Target, a lytic murein transglycosylase from Kineosporia (possibly a single domain of it): MSELQAQAGKAETALEEARRTLRRLDRKAQQAKAADEARRELARVQRVADAKRRNATSKVVTALGIPADFEKAYRAAGSRCVGLRWTLLAAVGQVESGHGRNVGPSSAGAKGPMQFMAPTFAAYGVDGDGDGVIDVWDPEDAIFSAARYLCASGLDDAKQDSAARDRDALFAYNRADWYVDLVLSAEQAILSKMG

Starting binder, a nanobody (VHH) of 119 residues: DVQLVESGGGLVQAGGSLRLSCAASGFTISDGIMYWGRQAPGKGREWVSGIEVESNIIAYASSVKGRFTISRDNAKNTLYLQMNNLKPEDTALYYCARALPGDKGFDYWGQGTQVTVSS

Backbone model:
Amino acid sequence: MSELQAQAGKAETALEEARRTLRRLDRKAQQAKAADEARRELARVQRVADAKRRNATSKVVTALGIPADFEKAYRAAGSRCVGLRWTLLAAVGQVESGHGRNVGPSSAGAKGPMQFMAPTFAAYGVDGDGDGVIDVWDPEDAIFSAARYLCASGLDDAKQDSAARDRDALFAYNRADWYVDLVLSAEQAILSKMG
Amino acid sequence: DVQLVESGGGLVQAGGSLRLSCAASGFTISDGIMYWGRQAPGKGREWVSGIEVESNIIAYASSVKGRFTISRDNAKNTLYLQMNNLKPEDTALYYCARALPGDKGFDYWGQGTQVTVSS
């Protein structure tokens, strides 16, 4: 709480310094390059602060150890196609962000609780909570979008072997065997707690 | 600066055991996913075992399941691989890696430690 306020104060001081510099550069160069750089840096600082605030507010966990709002969203999204189930979505969410504990952005630019790259989210984003806004940082939007992506990546193929379907779709999500096996192991851990 | 330093490799007879260590610096291993990989001469890199450290979710490649055990000591920021019942086909350069799922195939690697299993 006080740490975020101290960071906001430092950001305001840095903004003020950047504004003074911007005015000086505008007089000399008559170009918007430095202004654009300052605007991008401000936007980046604000996005990081917003992500930290969202991360700090998630609280109630279920008997499965999953935040209640996340489990509700996984369950709601988990029937999109024949190969999908909410436990697989939950396993992805566990591995990608720890159910929202670490939402990024990553160094490669992946964002939110389901760690989407911007082009992928633009193509597959879903308004999961029905509020008219498709937001990669919103757990419901991100989880419904992940459901859409996984189904499009092979989980909707009713004719393919179910283990191969899982592997193909997860490999599309992150092209690494360790990722596929770790997600499937996480799903087994969830299933074992249910039974 | 992210650094991963492996140790504990060596020469061992088939059926023997080794324990590998990976000392991490520049990041906290409990914040993410760590894994062991290996590369045998003339072969591509092979994933061996991984852990999502905070939740202790562990996976093994089928070739090592039941023989290898991944573990860690978060206070020492160190990852371990206990390798039992070693076979000549386990001969490889073993390396640890930090996996960042959001970085989509972007991993940090150590230099590796050689394990040689004689028959």

The site has a helical part and a loop part. On the helices, target Trp178 and Leu182 offer a nonpolar surface, with Asp181, Ser185 and Ala186 alongside and Gln94, Val95 and Glu96 nearby. The loops contribute Arg101 and the run of Ser106, Ser107 and Ala108. The starting binder covers the Trp178 helix with Ile33 and Tyr35 of CDR1, framework Trp47, Ile57 and Ala59 of CDR2, and Ala99 of CDR3, while Gly102 and Asp103 of CDR3 reach the serine loop. Numbering is sequential along each chain and follows no antibody scheme.

All structures here are computed predictions, and every outcome is an assessment of the modelled interface, not a measurement. Each variant is made from and compared with the template, the best design so far, which at first is the starting binder.

Ile57Met + Lys104Trp ranks worse than the template. Binder Ile57 rests against target Leu182, Ser185 and Ala186, while Lys104 in CDR3 hydrogen-bonds to the backbone of target Gln115 and Tyr173 and lies against Met117. The variant cannot be placed reliably on the target, so its contacts are unknown. Methionine is more flexible than isoleucine, and tryptophan replaces a slender amine with a bulky ring, so either swap could be responsible. Neither is kept.

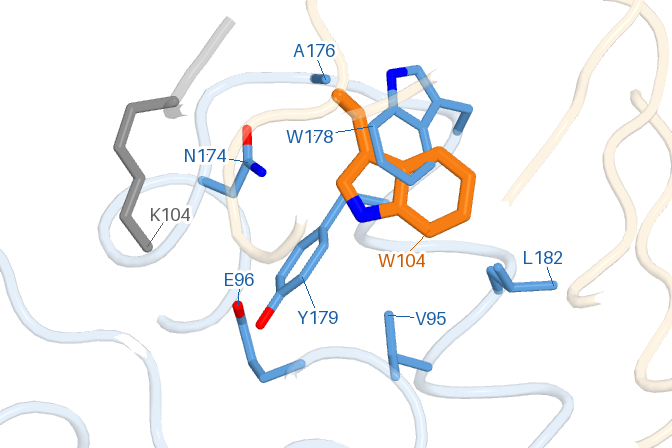
Lys104Trp laid onto the template's pose, with the old side chain in gray, the new one in orange and target residues, including Glu96, Asn174, Trp178 and Tyr179, in blue. Throughout, dashed lines are the polar contacts of just the one model drawn; the discussion ignores those that don't recur across predictions.

Ile33Leu is computed to be unfavorable, and the template stands. In CDR1, Ile33 touches target Trp178 and Leu182, whereas the leucine variant has no dependable binding geometry. The two side chains match in size and are both nonpolar, which suggests that the position of the branch matters on this surface.

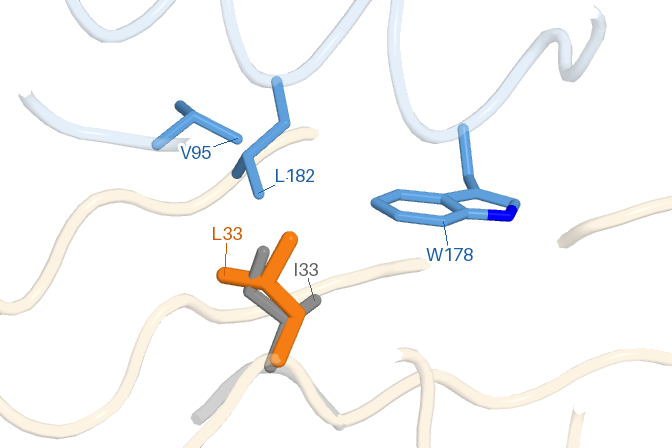
Ile33Leu laid onto the template's pose, beside target Val95, Trp178 and Leu182.

Tyr35Met + Glu54Arg gives a predicted gain. Binder Met35 lies against target Trp178 as the tyrosine did, and its flexible chain may follow the indole ring more easily. In CDR2, Glu54 only grazes target Arg101, while Arg54 settles against it. This brings like charges close, although arginines can stack through their flat guanidinium groups. The share of each swap cannot be separated, and both enter the template.

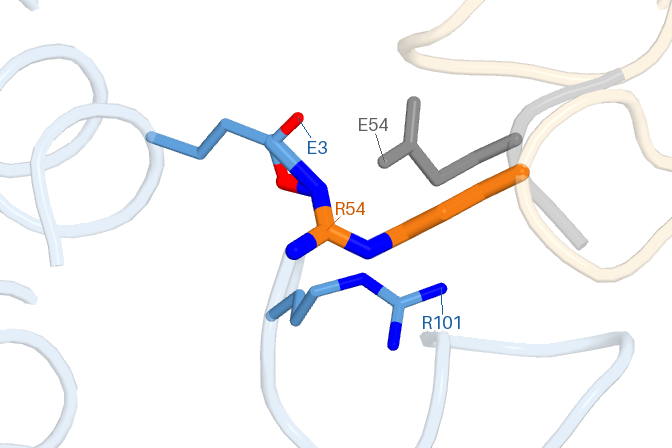
Glu54Arg with target Glu3 and Arg101.

Ile57Met + Asp103Leu brings a large predicted loss and is dropped. Binder Asp103 hydrogen-bonds to target Ser106 and Ser107 and to the backbone of Ser107 and Ala108, which a leucine side chain cannot do. The other swap alters the residue covering target Leu182, Ser185 and Ala186. No trustworthy complex emerges, and disturbing both parts of the site at once is a plausible cause.

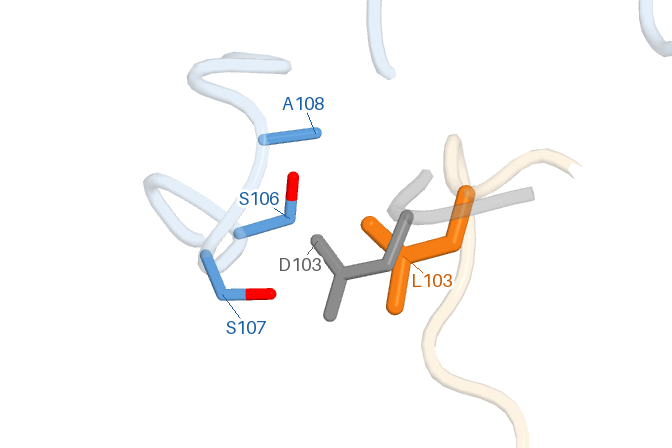
Asp103Leu with target Ser106, Ser107 and Ala108.

Asp31Ser + Ser55Tyr ranks far worse, leaving the template as it is. Asp31 in CDR1 has no steady partner on the target, but Ser55 in CDR2 hydrogen-bonds to target Gln94. The variant's placement is uncertain. A tyrosine ring may not fit where the small serine makes its bond, though an effect of the swap at 31 cannot be excluded.

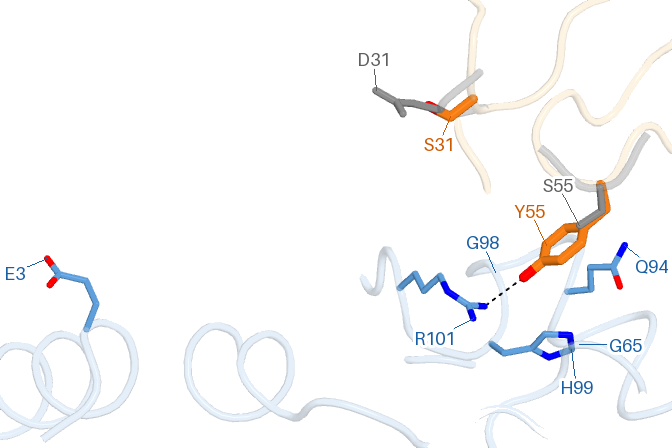
Ser55Tyr and Asp31Ser, with target residues including Gln94, Gly98, His99 and Arg101.

Ile58Leu is computed to be about neutral. This CDR2 residue hydrogen-bonds to target Ser185 through its backbone, and leucine keeps the bond, which probably explains why the side chain can change. Elsewhere, binder Ile33 loses its contact with target Trp178 at no evident net cost. The template retains Ile58.

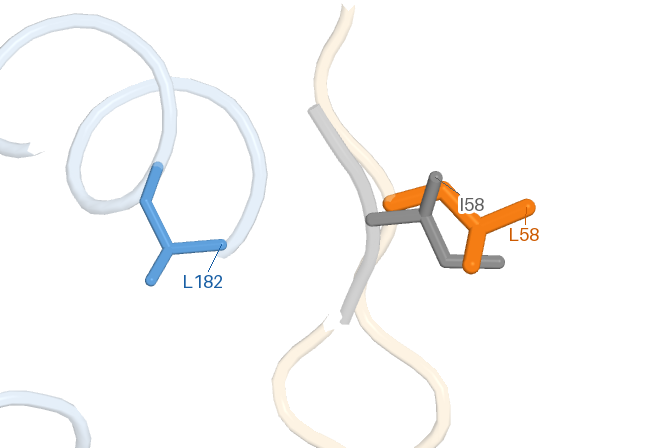
Ile58Leu with target Leu182.

For Arg54Asn + Gly102Tyr, the prediction is a large loss. In the template, binder Arg54 lies against target Arg101, and the backbone of Gly102 hydrogen-bonds to target Ser106. The variant finds no well-defined position on the target. Glycine needs little room and permits backbone angles that other residues resist, so tyrosine may crowd or reshape CDR3, on top of any cost of removing the arginine. Both swaps are set aside.

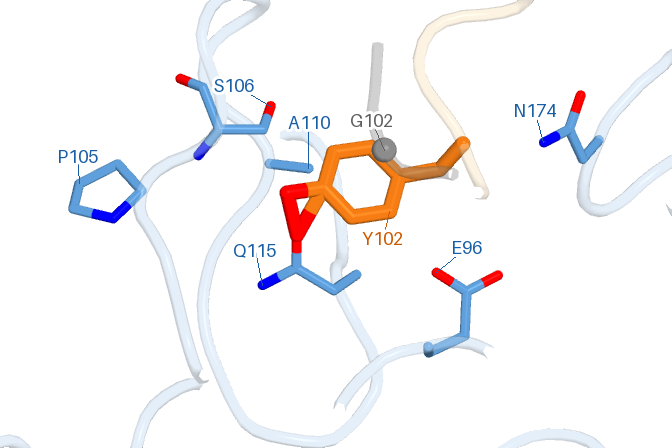
Gly102Tyr among target Glu96, Pro105, Ser106, Ala110, Gln115 and Asn174.

Glu52Leu is computed to be strongly favorable. Glu52 in CDR2 hydrogen-bonds to target Gln94, and leucine trades that bond for close contact with Gln94 and Val95. The likely reading is that this spot is partly buried, so a carboxylate pays more for shedding water than the bond returns, while a nonpolar side chain suits the neighboring valine. Leu52 joins the template.

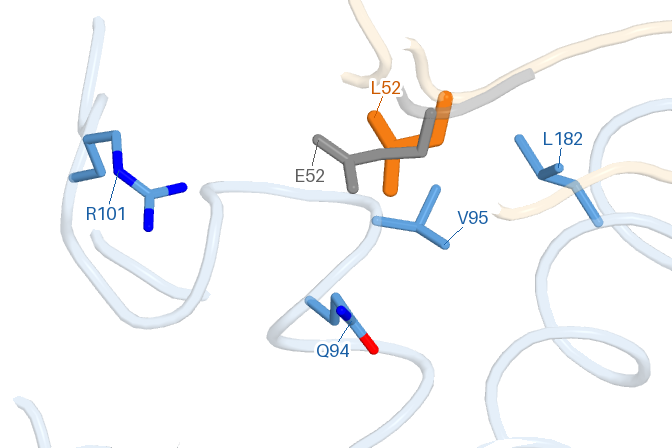
Glu52Leu with target Gln94, Val95, Arg101 and Leu182.

Leu52Asn ranks far worse. Binder Leu52 fits against target Gln94 and Val95, and with asparagine there the complex is no longer modelled with confidence. Asparagine is close to leucine in size but polar, so the result, like that with glutamate, points to a need for nonpolar character. Leu52 stays.

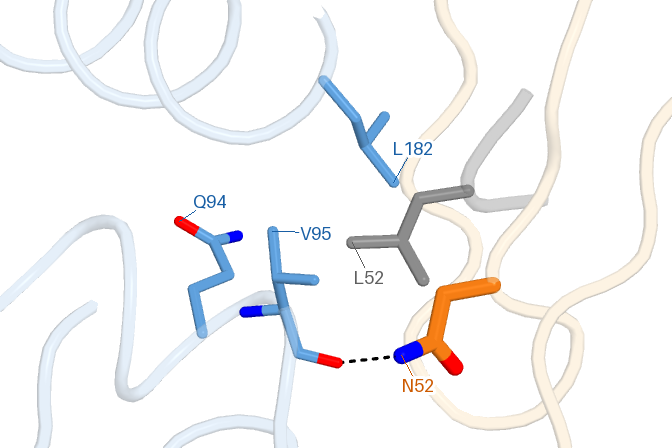
Leu52Asn with target Gln94, Val95 and Leu182.

A large predicted loss follows from Gly102Ser + Asp103Gly. Binder Ser102 lacks the glycine's backbone bond to target Ser106 and only brushes Glu96, Ser106, Ala110, Gln115 and Asn174. Gly103 makes a backbone hydrogen bond to target Asn174, but the aspartate's bonds to the serine loop are gone. Binder Phe106 also comes away from target Trp178. Releasing the serine loop is the probable cause, and the template is unchanged.

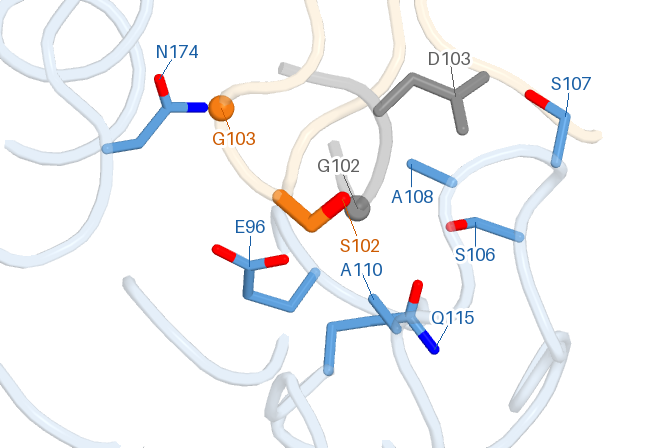
Gly102Ser and Asp103Gly, with target residues including Ser106, Ser107, Ala108 and Asn174.

Ile57Asp is computed to be strongly unfavorable and is not carried forward. Binder Ile57 covers target Leu182, Ser185 and Ala186, and the aspartate variant yields no reliable arrangement of the two proteins. A short, charged side chain presumably covers this largely nonpolar stretch of helix poorly and is costly to bury there.

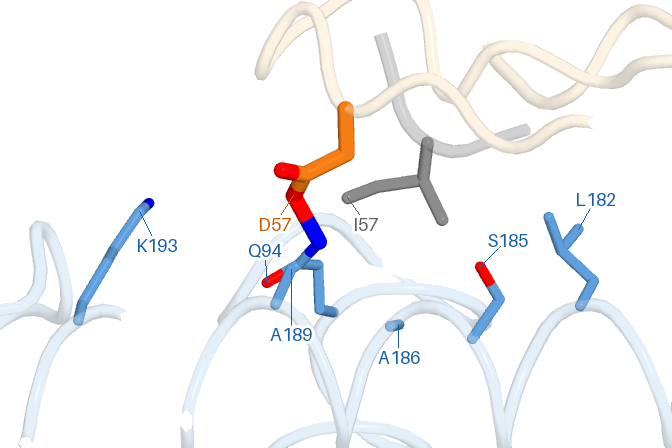
Ile57Asp, with target residues including Leu182, Ser185, Ala186 and Ala189.

Arg54Trp ranks worse. Tryptophan removes the like-charge pairing with target Arg101 and spreads over Gln94, Gly98 and Arg101. New backbone hydrogen bonds also appear, from binder Gly102 to target Glu96 and from binder Asp103 to target Asn174. These contacts do not explain the loss, and they show that a busier interface need not rank higher. The template keeps Arg54.

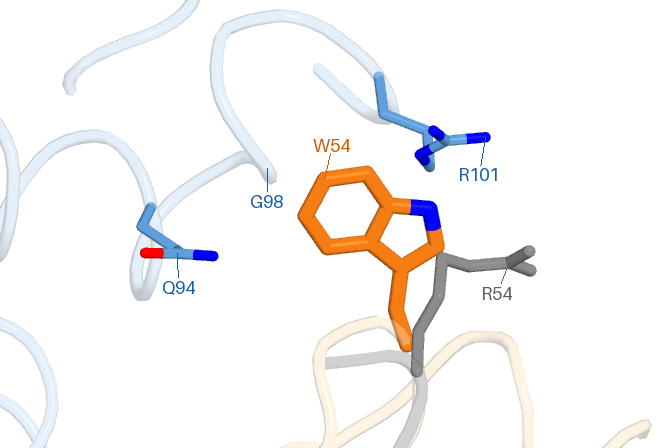
Arg54Trp with target Gln94, Gly98 and Arg101.

With Phe106Tyr comes a predicted gain. Phe106 in the binder's CDR3 leans on target Trp178, whereas the tyrosine makes only glancing contact with it, so the direct contacts do not account for the result. The added hydroxyl might suit a partly exposed position or influence how the loop sits, but that is conjecture. Tyr106 goes into the template.

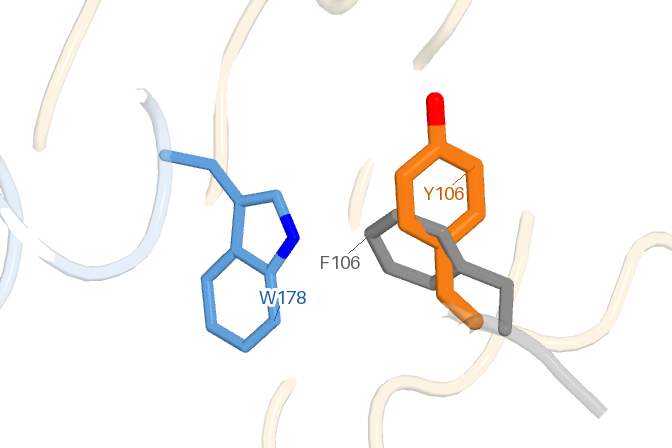
Phe106Tyr with target Trp178.

Arg54Asn, now on its own, is computed to be unfavorable. The shorter asparagine hardly reaches target Arg101, against which binder Arg54 rests, and relief from the like charge apparently does not make up for the change. The loss is smaller than for Arg54Asn + Gly102Tyr, which hints that the tyrosine carries its own cost, although the templates differ. Arg54 remains.

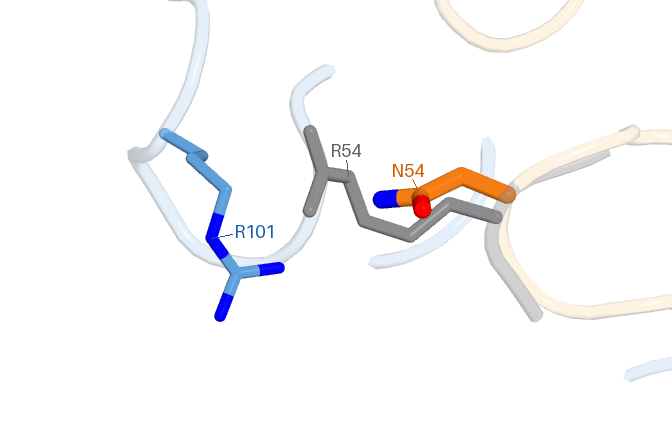
Arg54Asn with target Arg101.

Asp31Asn + Asp103Glu ranks far worse and is discarded. Binder position 31 has no steady target contact before or after. Glu103 still hydrogen-bonds to target Ser106, Ser107 and the backbone of Ala108, and it adds a bond to the Ser107 backbone and close contact with both serines. The contacts therefore leave the loss unexplained. The extra methylene may strain the fit of CDR3, or the charge at 31 may matter indirectly.

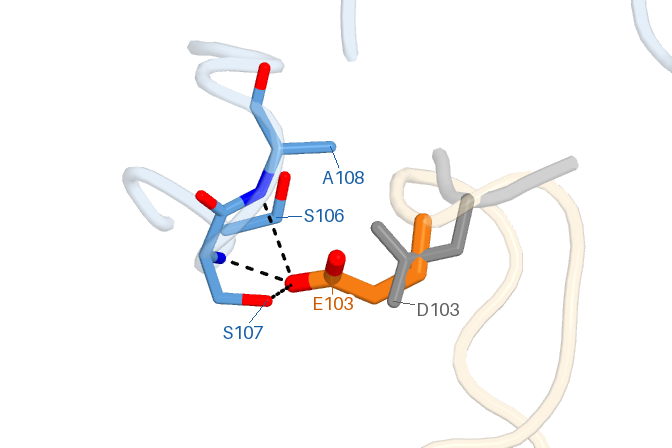
Asp103Glu with target Ser106, Ser107 and Ala108.

Asp103Leu alone produces a large predicted loss. Binder Leu103 touches target Ala108 and makes a backbone hydrogen bond to Asn174, but it gives up the aspartate's bonds to Ser106, Ser107 and the Ala108 backbone. This variant isolates position 103, and it suggests that nonpolar contact cannot replace a carboxylate facing hydroxyls and backbone amides. The template holds on to Asp103.

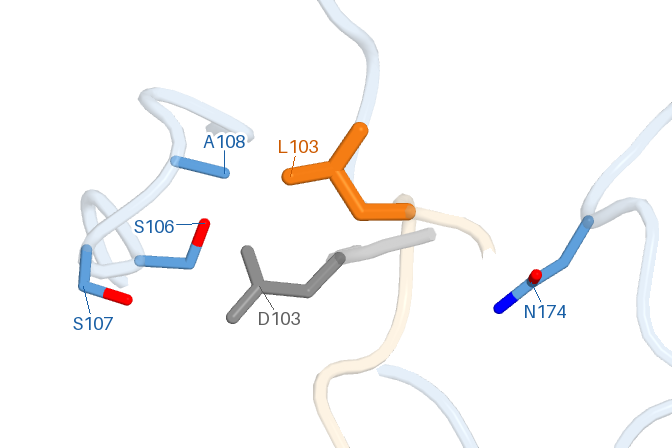
Asp103Leu with target Ser106, Ser107, Ala108 and Asn174.

Arg54Pro ranks worse and is not adopted. Proline keeps only a faint contact with target Arg101, and the neighboring binder Ser55 loses its hydrogen bond to target Gln94. Binder Asp31 gains a salt bridge with Arg101, evidently too little to compensate. Besides lacking the reach of arginine, proline restricts the backbone and may shift this part of CDR2.

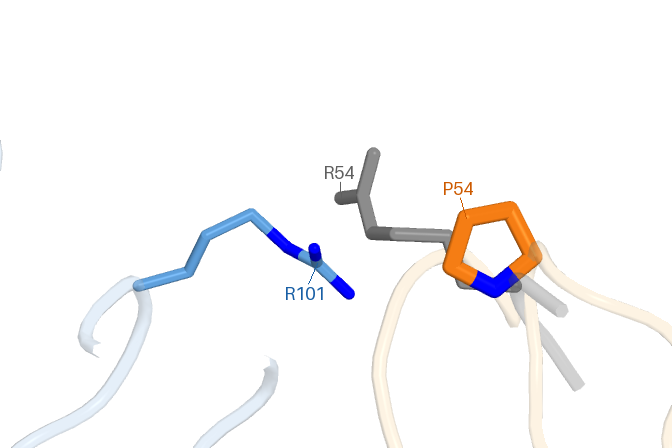
Arg54Pro with target Arg101.

The best design overall is the template carrying Tyr35Met + Glu52Leu + Glu54Arg + Phe106Tyr. It ranks far better than the starting binder, and its interface is predicted with confidence.

Its sequence: DVQLVESGGGLVQAGGSLRLSCAASGFTISDGIMMWGRQAPGKGREWVSGILVRSNIIAYASSVKGRFTISRDNAKNTLYLQMNNLKPEDTALYYCARALPGDKGYDYWGQGTQVTVSS

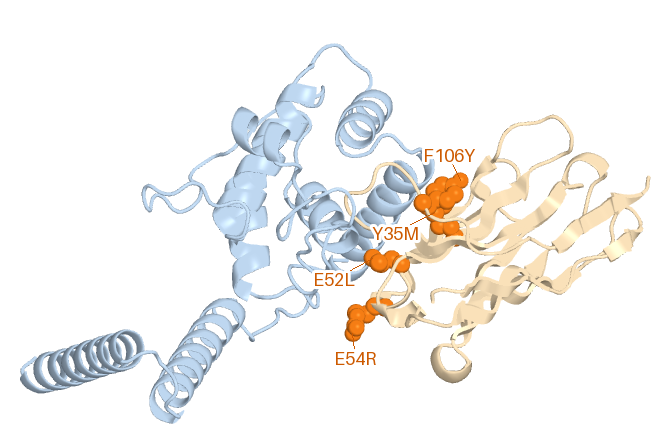
The whole final complex, with the target in pale blue, the binder in pale orange and the side chains that differ from the start as orange spheres.

Against this target, the predictions favor a closely fitted nonpolar surface over the helices. Binder Ile33, Met35, Trp47 and Ala99 gather around target Trp178, Ile57 and Ala59 cover the stretch around Leu182, and Leu52 meets Gln94 and Val95. Leucine at 52 gives the largest predicted gain of any single swap, and isoleucine is preferred to leucine at 33. Position 58 bonds to target Ser185 through its backbone and accepts either. At binder position 106, tyrosine ranks above phenylalanine for reasons the contacts do not reveal.

At the polar parts of the site, the predictions favor aspartate at binder position 103, hydrogen-bonded to the target loop from Ser106 to Ala108. They also favor arginine at 54 over tryptophan, asparagine or proline, despite the like charge of target Arg101. Small residues look safest at 55, where serine bonds to target Gln94, and at 102, though both positions are changed only in paired swaps.

The clearest things to avoid, by these predictions, are polar or charged side chains at 52, aspartate at 57 and a nonpolar side chain at 103. Methionine at 57, tyrosine at 55 or 102, glycine or glutamate at 103 and tryptophan at 104 are also suspect, with less certainty because each appears only alongside another swap.